The target was V-type proton ATPase subunit E from Clostridiaceae, possibly a single domain of it. All structures and outcomes here came from computational prediction, not measurement, and may not reflect real binding.

Target sequence: MNSIDSLKERLLSEDMKKASDIEQEARKKADEILEQANIKANQIVEEVKQKAEKDGKDRKERMIARAELESRNIILQAKQEAIDLILNEVINKINNMSKNEYSILINKMIINNVQTGEEEIVLSIRDKDRVSINLDEINKTLVAGGKRGLLRINPEYADIPSGFILRKSGLEINCTFEALIRGLRDELEAEVASVLF

Starting design: MSEKELDKLLFRLIVLVVLELIPGLTESEVEEIVTAIAESLGLKAVDFKFKGDTVTVVLDDGDERTFPGKFIPDDN

The two are predicted to dock like this:
Amino acid sequence: MNSIDSLKERLLSEDMKKASDIEQEARKKADEILEQANIKANQIVEEVKQKAEKDGKDRKERMIARAELESRNIILQAKQEAIDLILNEVINKINNMSKNEYSILINKMIINNVQTGEEEIVLSIRDKDRVSINLDEINKTLVAGGKRGLLRINPEYADIPSGFILRKSGLEINCTFEALIRGLRDELEAEVASVLF
Amino acid sequence: MSEKELDKLLFRLIVLVVLELIPGLTESEVEEIVTAIAESLGLKAVDFKFKGDTVTVVLDDGDERTFPGKFIPDDN
């Protein structure tokens, strides 16, 4: 082995050591990078899990609240329908009164709803042969009460389910049983609800 | 709810509507109308008690209902 070959071997040995040291330092840094990346990945996974659990809980709570509101609306609608059916039966019973009793009712309703005594009475077509109106007695009663005694019955009938209309100068007062019961609805609903519910 | 309970509810509501809408009925007119309402529902009114601004209707089973109103005494 000559002196040139010995120098070559020493230079190669030093380059291999430098390469080994560089490789070892690179592996150490790579291991540190992987460890930090794994720690961050675990933190992200945990954060995503917690967010998903919270979002899932919040969604469930909103779904339950919406279902409860919808259930209350269905029950409320059913109660309102039952009340409406009973109030319609009240109207039907009034409409099926005898001619004598119905006439008493209608004559009193006219007196009680007249404002001036100059109104025109428009009867329901359904009452054409059902009601007896004593117009002279009504007008006398109105005069005694300090009103005009000038009511007239319109020869034409209205297409209304029951009762009458009072008309003066383009102003109409709707005196159907449906309209009058609508004015009493809150009182009647309370009475029905106390028995049904 | 029994059919009898429904009939009594309808009786109360029909009488309430009639008496609220029509002030100034005579006592005889109230008795005639309320009796007819009761009969249409298979009920029987057996007594009427007018006191101040009320009428109490007594059914044949002893049940009583009181209604508000101003009534004109009969003129005899």

The binder was a 76-residue minibinder, so every residue numbered above 76 here belongs to the target. Its first helix lay along a largely hydrophobic, helical surface: L13 met target V90 and V192, V17 met I181 and L188, and I22 met L105, K108 and M109. Along the charged rim, binder R12 formed a salt bridge with E191, and E20 sat near E187. On the second helix, E29 paired with target K108, while E32 hydrogen-bonded to N100 and lay close to E101.

## Trial 1: position 13

For this binder, L13->H was predicted to hinder binding severely. Leucine had rested against target V90, E191 and V192, but with histidine the binder could not be placed reliably. A polar ring was probably a poor fit between the valines. L13 was retained.

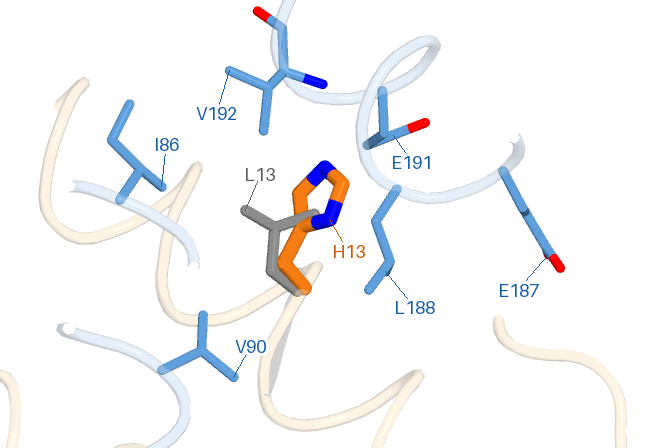
L13->H overlaid on the earlier design's pose near target V90, L188, E191 and V192, with the old side chain gray, the new one orange and target residues blue. The close-ups each come from a single predicted structure, whose polar contacts are dashed; only those that persist from model to model count as bonds in the text.

## Trial 2: positions 20 and 41

With E20->R and L41->N, recognition of the target was expected to improve. On the first helix, arginine kept the contact with target L184 and replaced a like-charge approach to E187 with a salt bridge. On the second, asparagine only grazed K93, which leucine had leaned on, while binder S40 gained a backbone hydrogen bond to that lysine. The charge reversal was the likelier cause, though it was not tested alone. Both edits entered the running best.

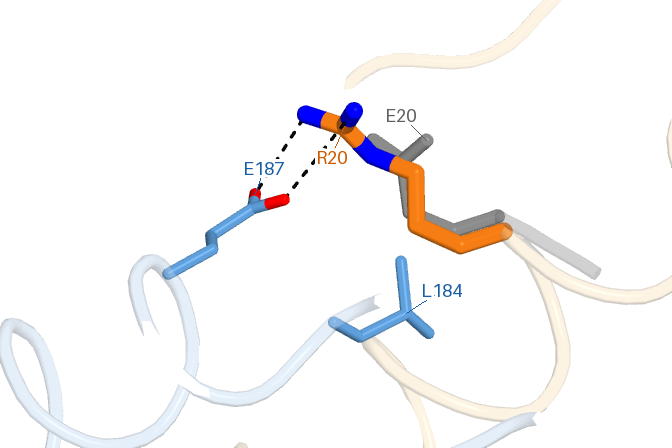
E20->R beside target L184 and E187.

## Trial 3: position 22

Following I22->T, the target was predicted to be bound far better than by the running best. At the end of the first helix, threonine still met target L105 and K108 but no longer reached M109, which binder L21 picked up. Binder L13 also gained L188, although the E29 salt bridge was lost. The smaller, more polar side chain may have let the helix settle more snugly. T22 was carried forward.

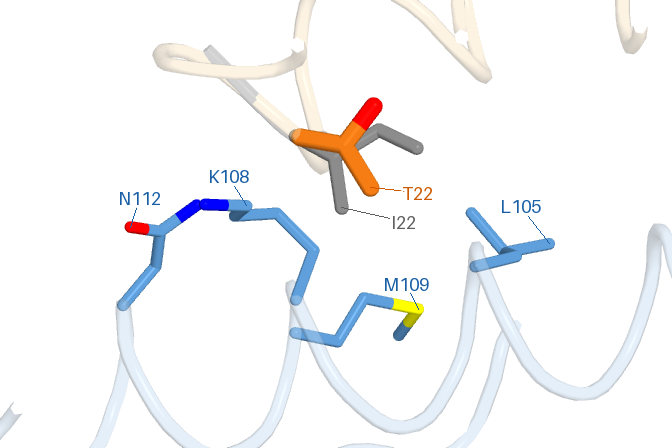
I22->T among target L105, K108, M109 and N112.

## Trial 4: position 32

Predicted affinity after E32->S was essentially unaltered. Glutamate had hydrogen-bonded to target N100 while sitting near the like-charged E101; serine bonded to E101 instead. Relieving that repulsion brought no evident gain, and E32 stayed.

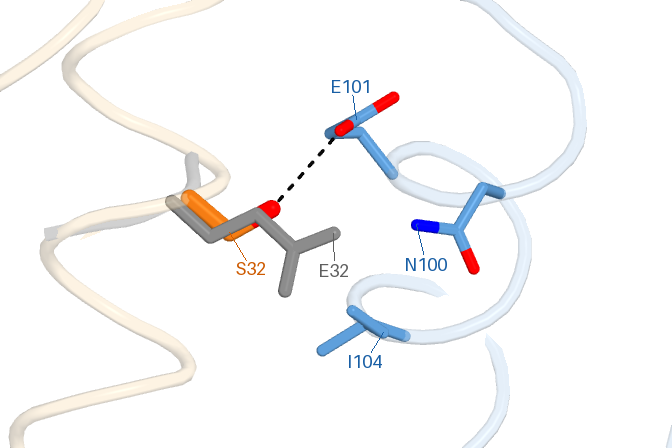
E32->S near target N100, E101 and I104.

## Trial 5: position 16

L16->I was computed to be roughly binding-neutral. Leucine had lain against target E191, and isoleucine touched L188 as well. This first-helix position seemed to accept either shape of hydrophobic side chain. The edit was not kept.

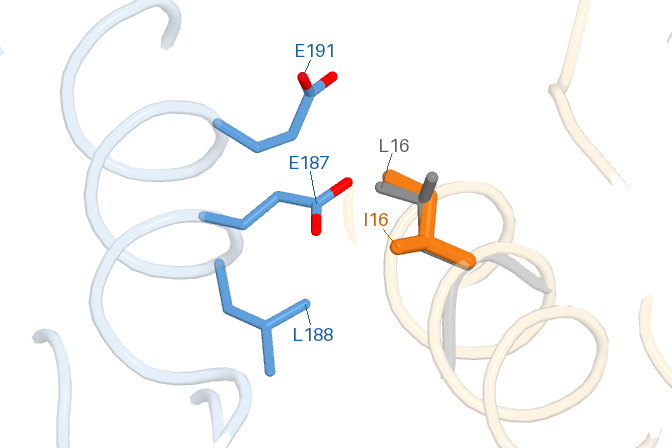
L16->I near target E187, L188 and E191.

## Trial 6: positions 16, 17 and 22

With L16->R, V17->I and T22->I together, recognition was expected to deteriorate. R16 added salt bridges to target E187 and E191, and I17 exchanged I94 for V90. I22 reclaimed M109, while binder L21 lost it and L13 lost L188, undoing gains from trial 3. That made I22 the main suspect, although the other edits may have contributed. None was kept.

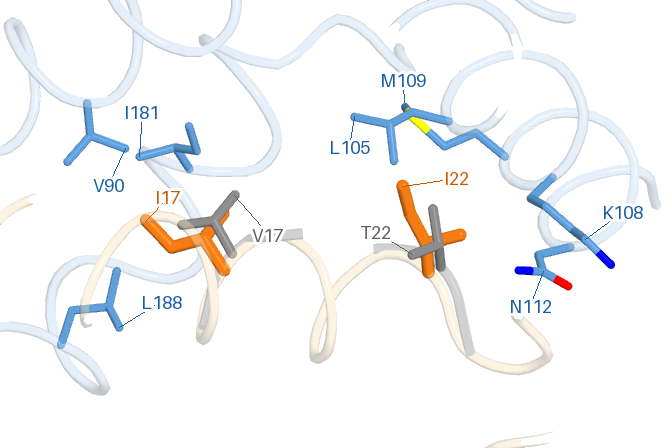
V17->I and T22->I with target V90, L105, K108, M109, I181 and L188.

## Trial 7: positions 14, 17 and 25

Following I14->T, V17->N and L25->W, modelled binding was weaker than for the running best. T14 only brushed target V90 and K93, where isoleucine had sat firmly. N17 kept I181 and gained V90 but lost I94 and L188. In the loop, W25 extended beyond K108 to I104 and L105, and binder T22 and I33 each lost a contact there. Polar groups on the hydrophobic face were a plausible cost, as was crowding by tryptophan. All three were dropped.

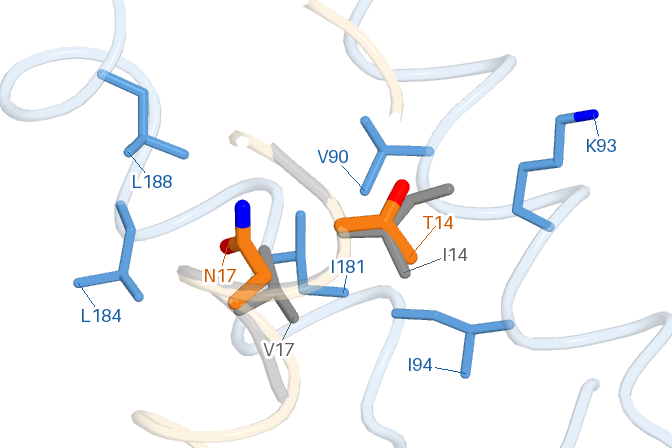
V17->N and I14->T near target V90, K93, I94, I181 and L188.

## Trial 8: position 32

For E32->H, computed affinity was about the same. Histidine preserved the hydrogen bond to target N100, and both bonded to and rested on E101. As with serine, a friendlier partner for E101 made little difference, so the running best stood.

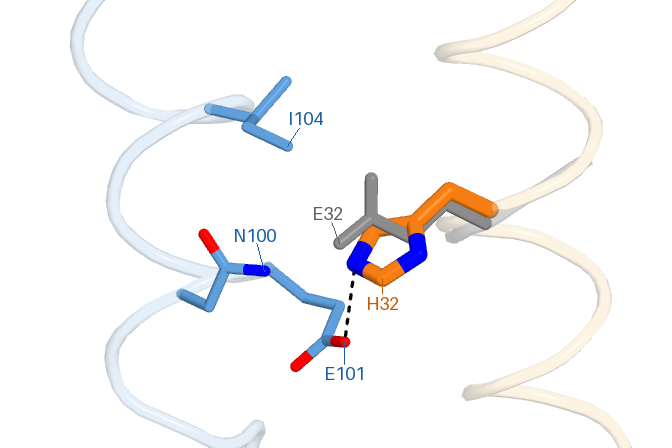
E32->H near target N100, E101 and I104.

## Trial 9: positions 10 and 22

L10->F with T22->I was predicted to hinder binding greatly. Where leucine had met only target E89, phenylalanine also reached I86, V90 and K93. I22 again touched M109. Binder E29 regained its salt bridge, but G24 lost a backbone hydrogen bond to K108, and the second helix lost contacts with E101 and I104. The setback was consistent with trial 3, though F10 could have shared the blame. Neither edit was kept.

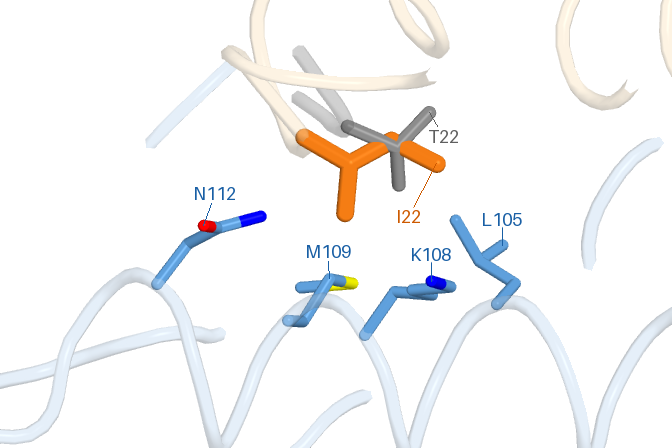
T22->I among target L105, K108, M109 and N112.

## Trial 10: position 12

With R12->V, recognition was expected to continue much as before. The salt bridge to target E191 gave way to simple contact with the same residue. This rim charge pair apparently contributed little, perhaps because water competed for it. R12 remained.

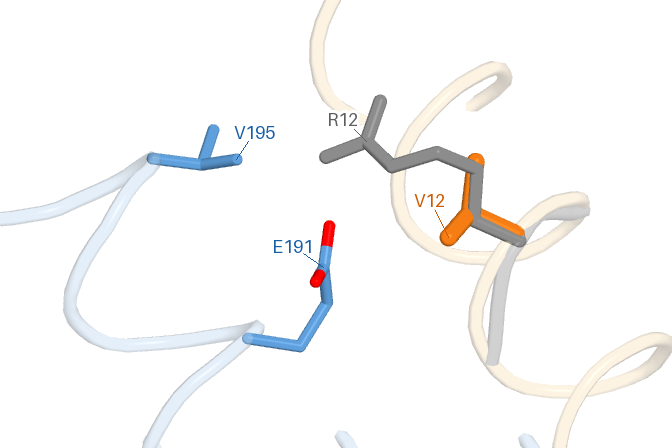
R12->V near target E191 and V195.

## Trial 11: position 33

Following I33->F, the target was predicted to be bound about as well as by the running best. The ring kept target E101 and I104 and added M97 and L105. Nearby, binder E29 swapped I104 for a salt bridge to K108, and G24 lost its backbone bond. There seemed to be room for bulk but no reward for it, and I33 stayed.

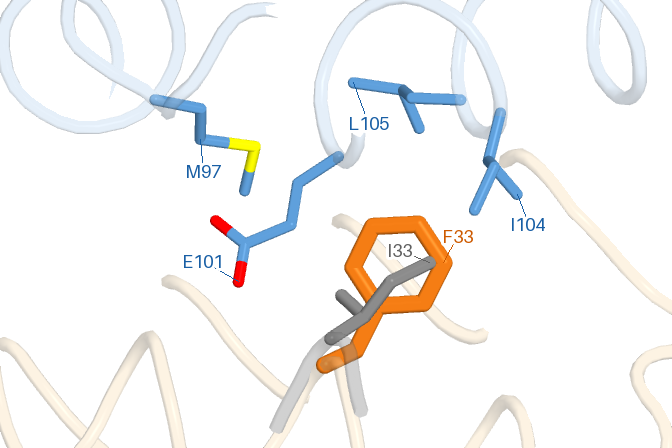
I33->F against target M97, E101, I104 and L105.

## Trial 12: positions 21 and 36

Modelled affinity for L21->Y with A36->R was little changed. Tyrosine gave up target M109, kept L180, and added L184 and a hydrogen bond to the L180 backbone. Arginine added a salt bridge to E101, which alanine had merely touched. Both edits may have been neutral, or they may have cancelled. Neither was adopted.

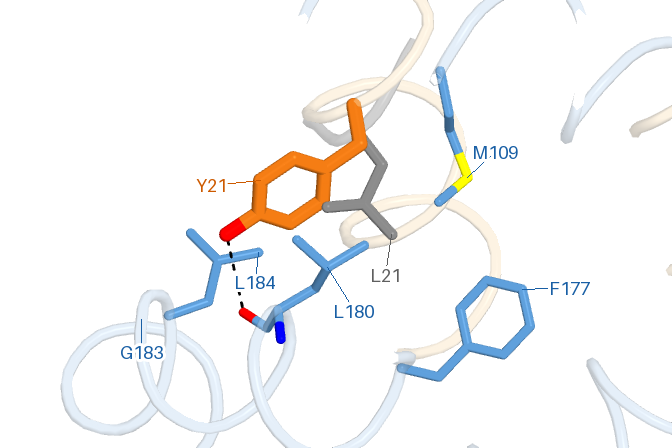
L21->Y near target M109, F177, L180 and L184.

## Trial 13: positions 23, 32 and 65

Together, P23->G, E32->L and R65->N were predicted to help binding. Glycine lost the loop proline's backbone hydrogen bond to target N112, but binder L21 formed one instead and also reached F177. E29 regained its salt bridge to K108. L32 only skimmed N100, E101 and I104, and position 65, on a strand, had no lasting target contact before or after. A more flexible loop may have let L21 seat better, but no edit was isolated. All three joined the running best.

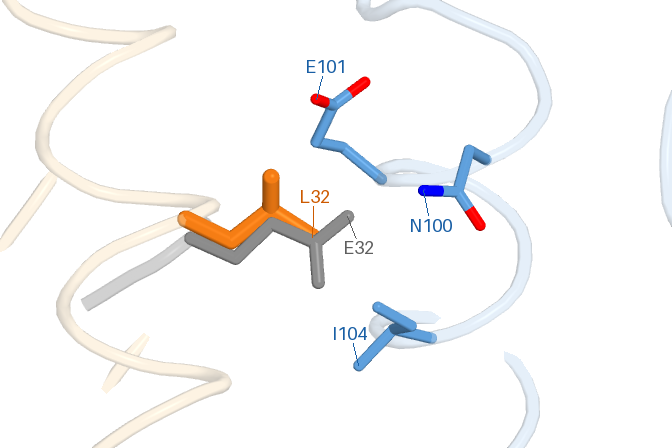
E32->L near target N100, E101 and I104.

## Trial 14: positions 10 and 22

With L10->I and T22->M, recognition was expected to deteriorate sharply. I10 still met target E89, and M22 still met L105 and K108, while binder E29 lost I104 and I33 lost E101. These modest shifts did not explain so large a drop. Extra bulk at 22 fitted the earlier pattern, but a branched residue at 10 might also have hurt. Both were discarded.

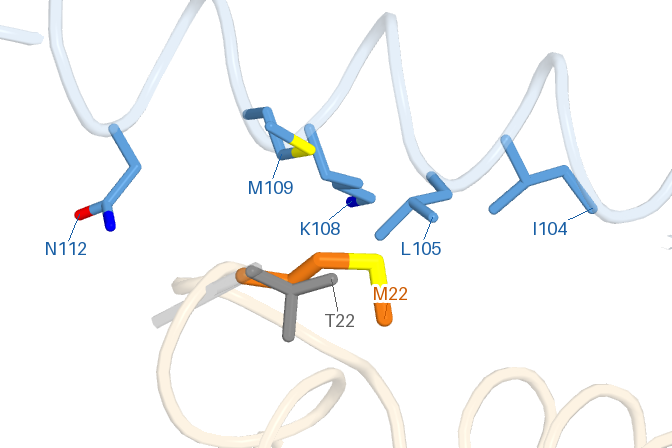
T22->M among target I104, L105, K108, M109 and N112.

## Trial 15: positions 23 and 29

Following G23->S and E29->Q, predicted binding roughly matched the running best. Serine contacted target N112 more fully than glycine and made a backbone-to-backbone hydrogen bond with K108. Glutamine kept I104 but lost the K108 salt bridge, so one polar link may have offset the other. The running best stood.

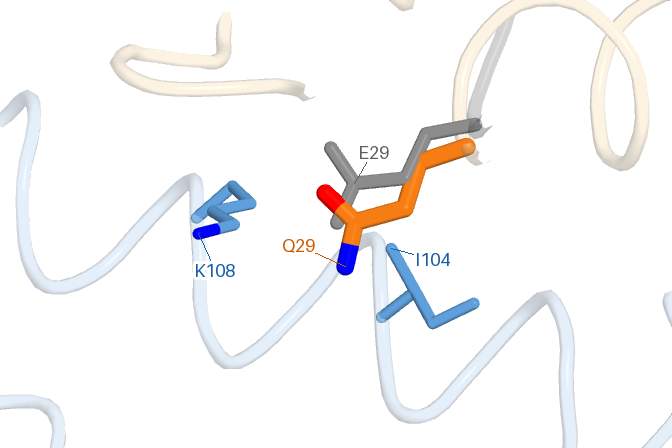
E29->Q beside target I104 and K108.

## The final design

The best design came from trial 13 and carried E20->R, I22->T, P23->G, E32->L, L41->N and R65->N. It had a confidently modelled interface and was predicted to bind far better than the start.

Final sequence: MSEKELDKLLFRLIVLVVLRLTGGLTESEVELIVTAIAESNGLKAVDFKFKGDTVTVVLDDGDENTFPGKFIPDDN

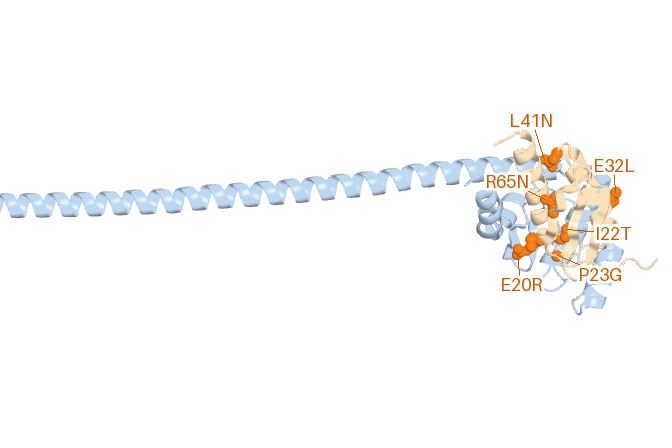
The final complex, with the target pale blue, the binder pale orange and side chains that differ from the start as orange spheres.

## What the predictions favor

The predictions favor a hydrophobic face on the binder's first helix: leucine at 13 against target V90, L188 and V192, with I14, V17 and L21 continuing along K93, I94, I181, M109 and L180. At 22, beside L105 and K108, they favor small, polar threonine, the only edit that improved predicted binding when tested alone. Arginine at 20 facing E187 and glycine at 23 also look useful, though each arrived with other edits.

They argue against histidine at 13 and isoleucine at 22 and, less certainly, against methionine at 22, polar residues at 14 and 17, and replacing L10. Positions 12, 16, 32 and 33 tolerated the single substitutions tried, and extra contacts or salt bridges did not reliably improve predicted binding.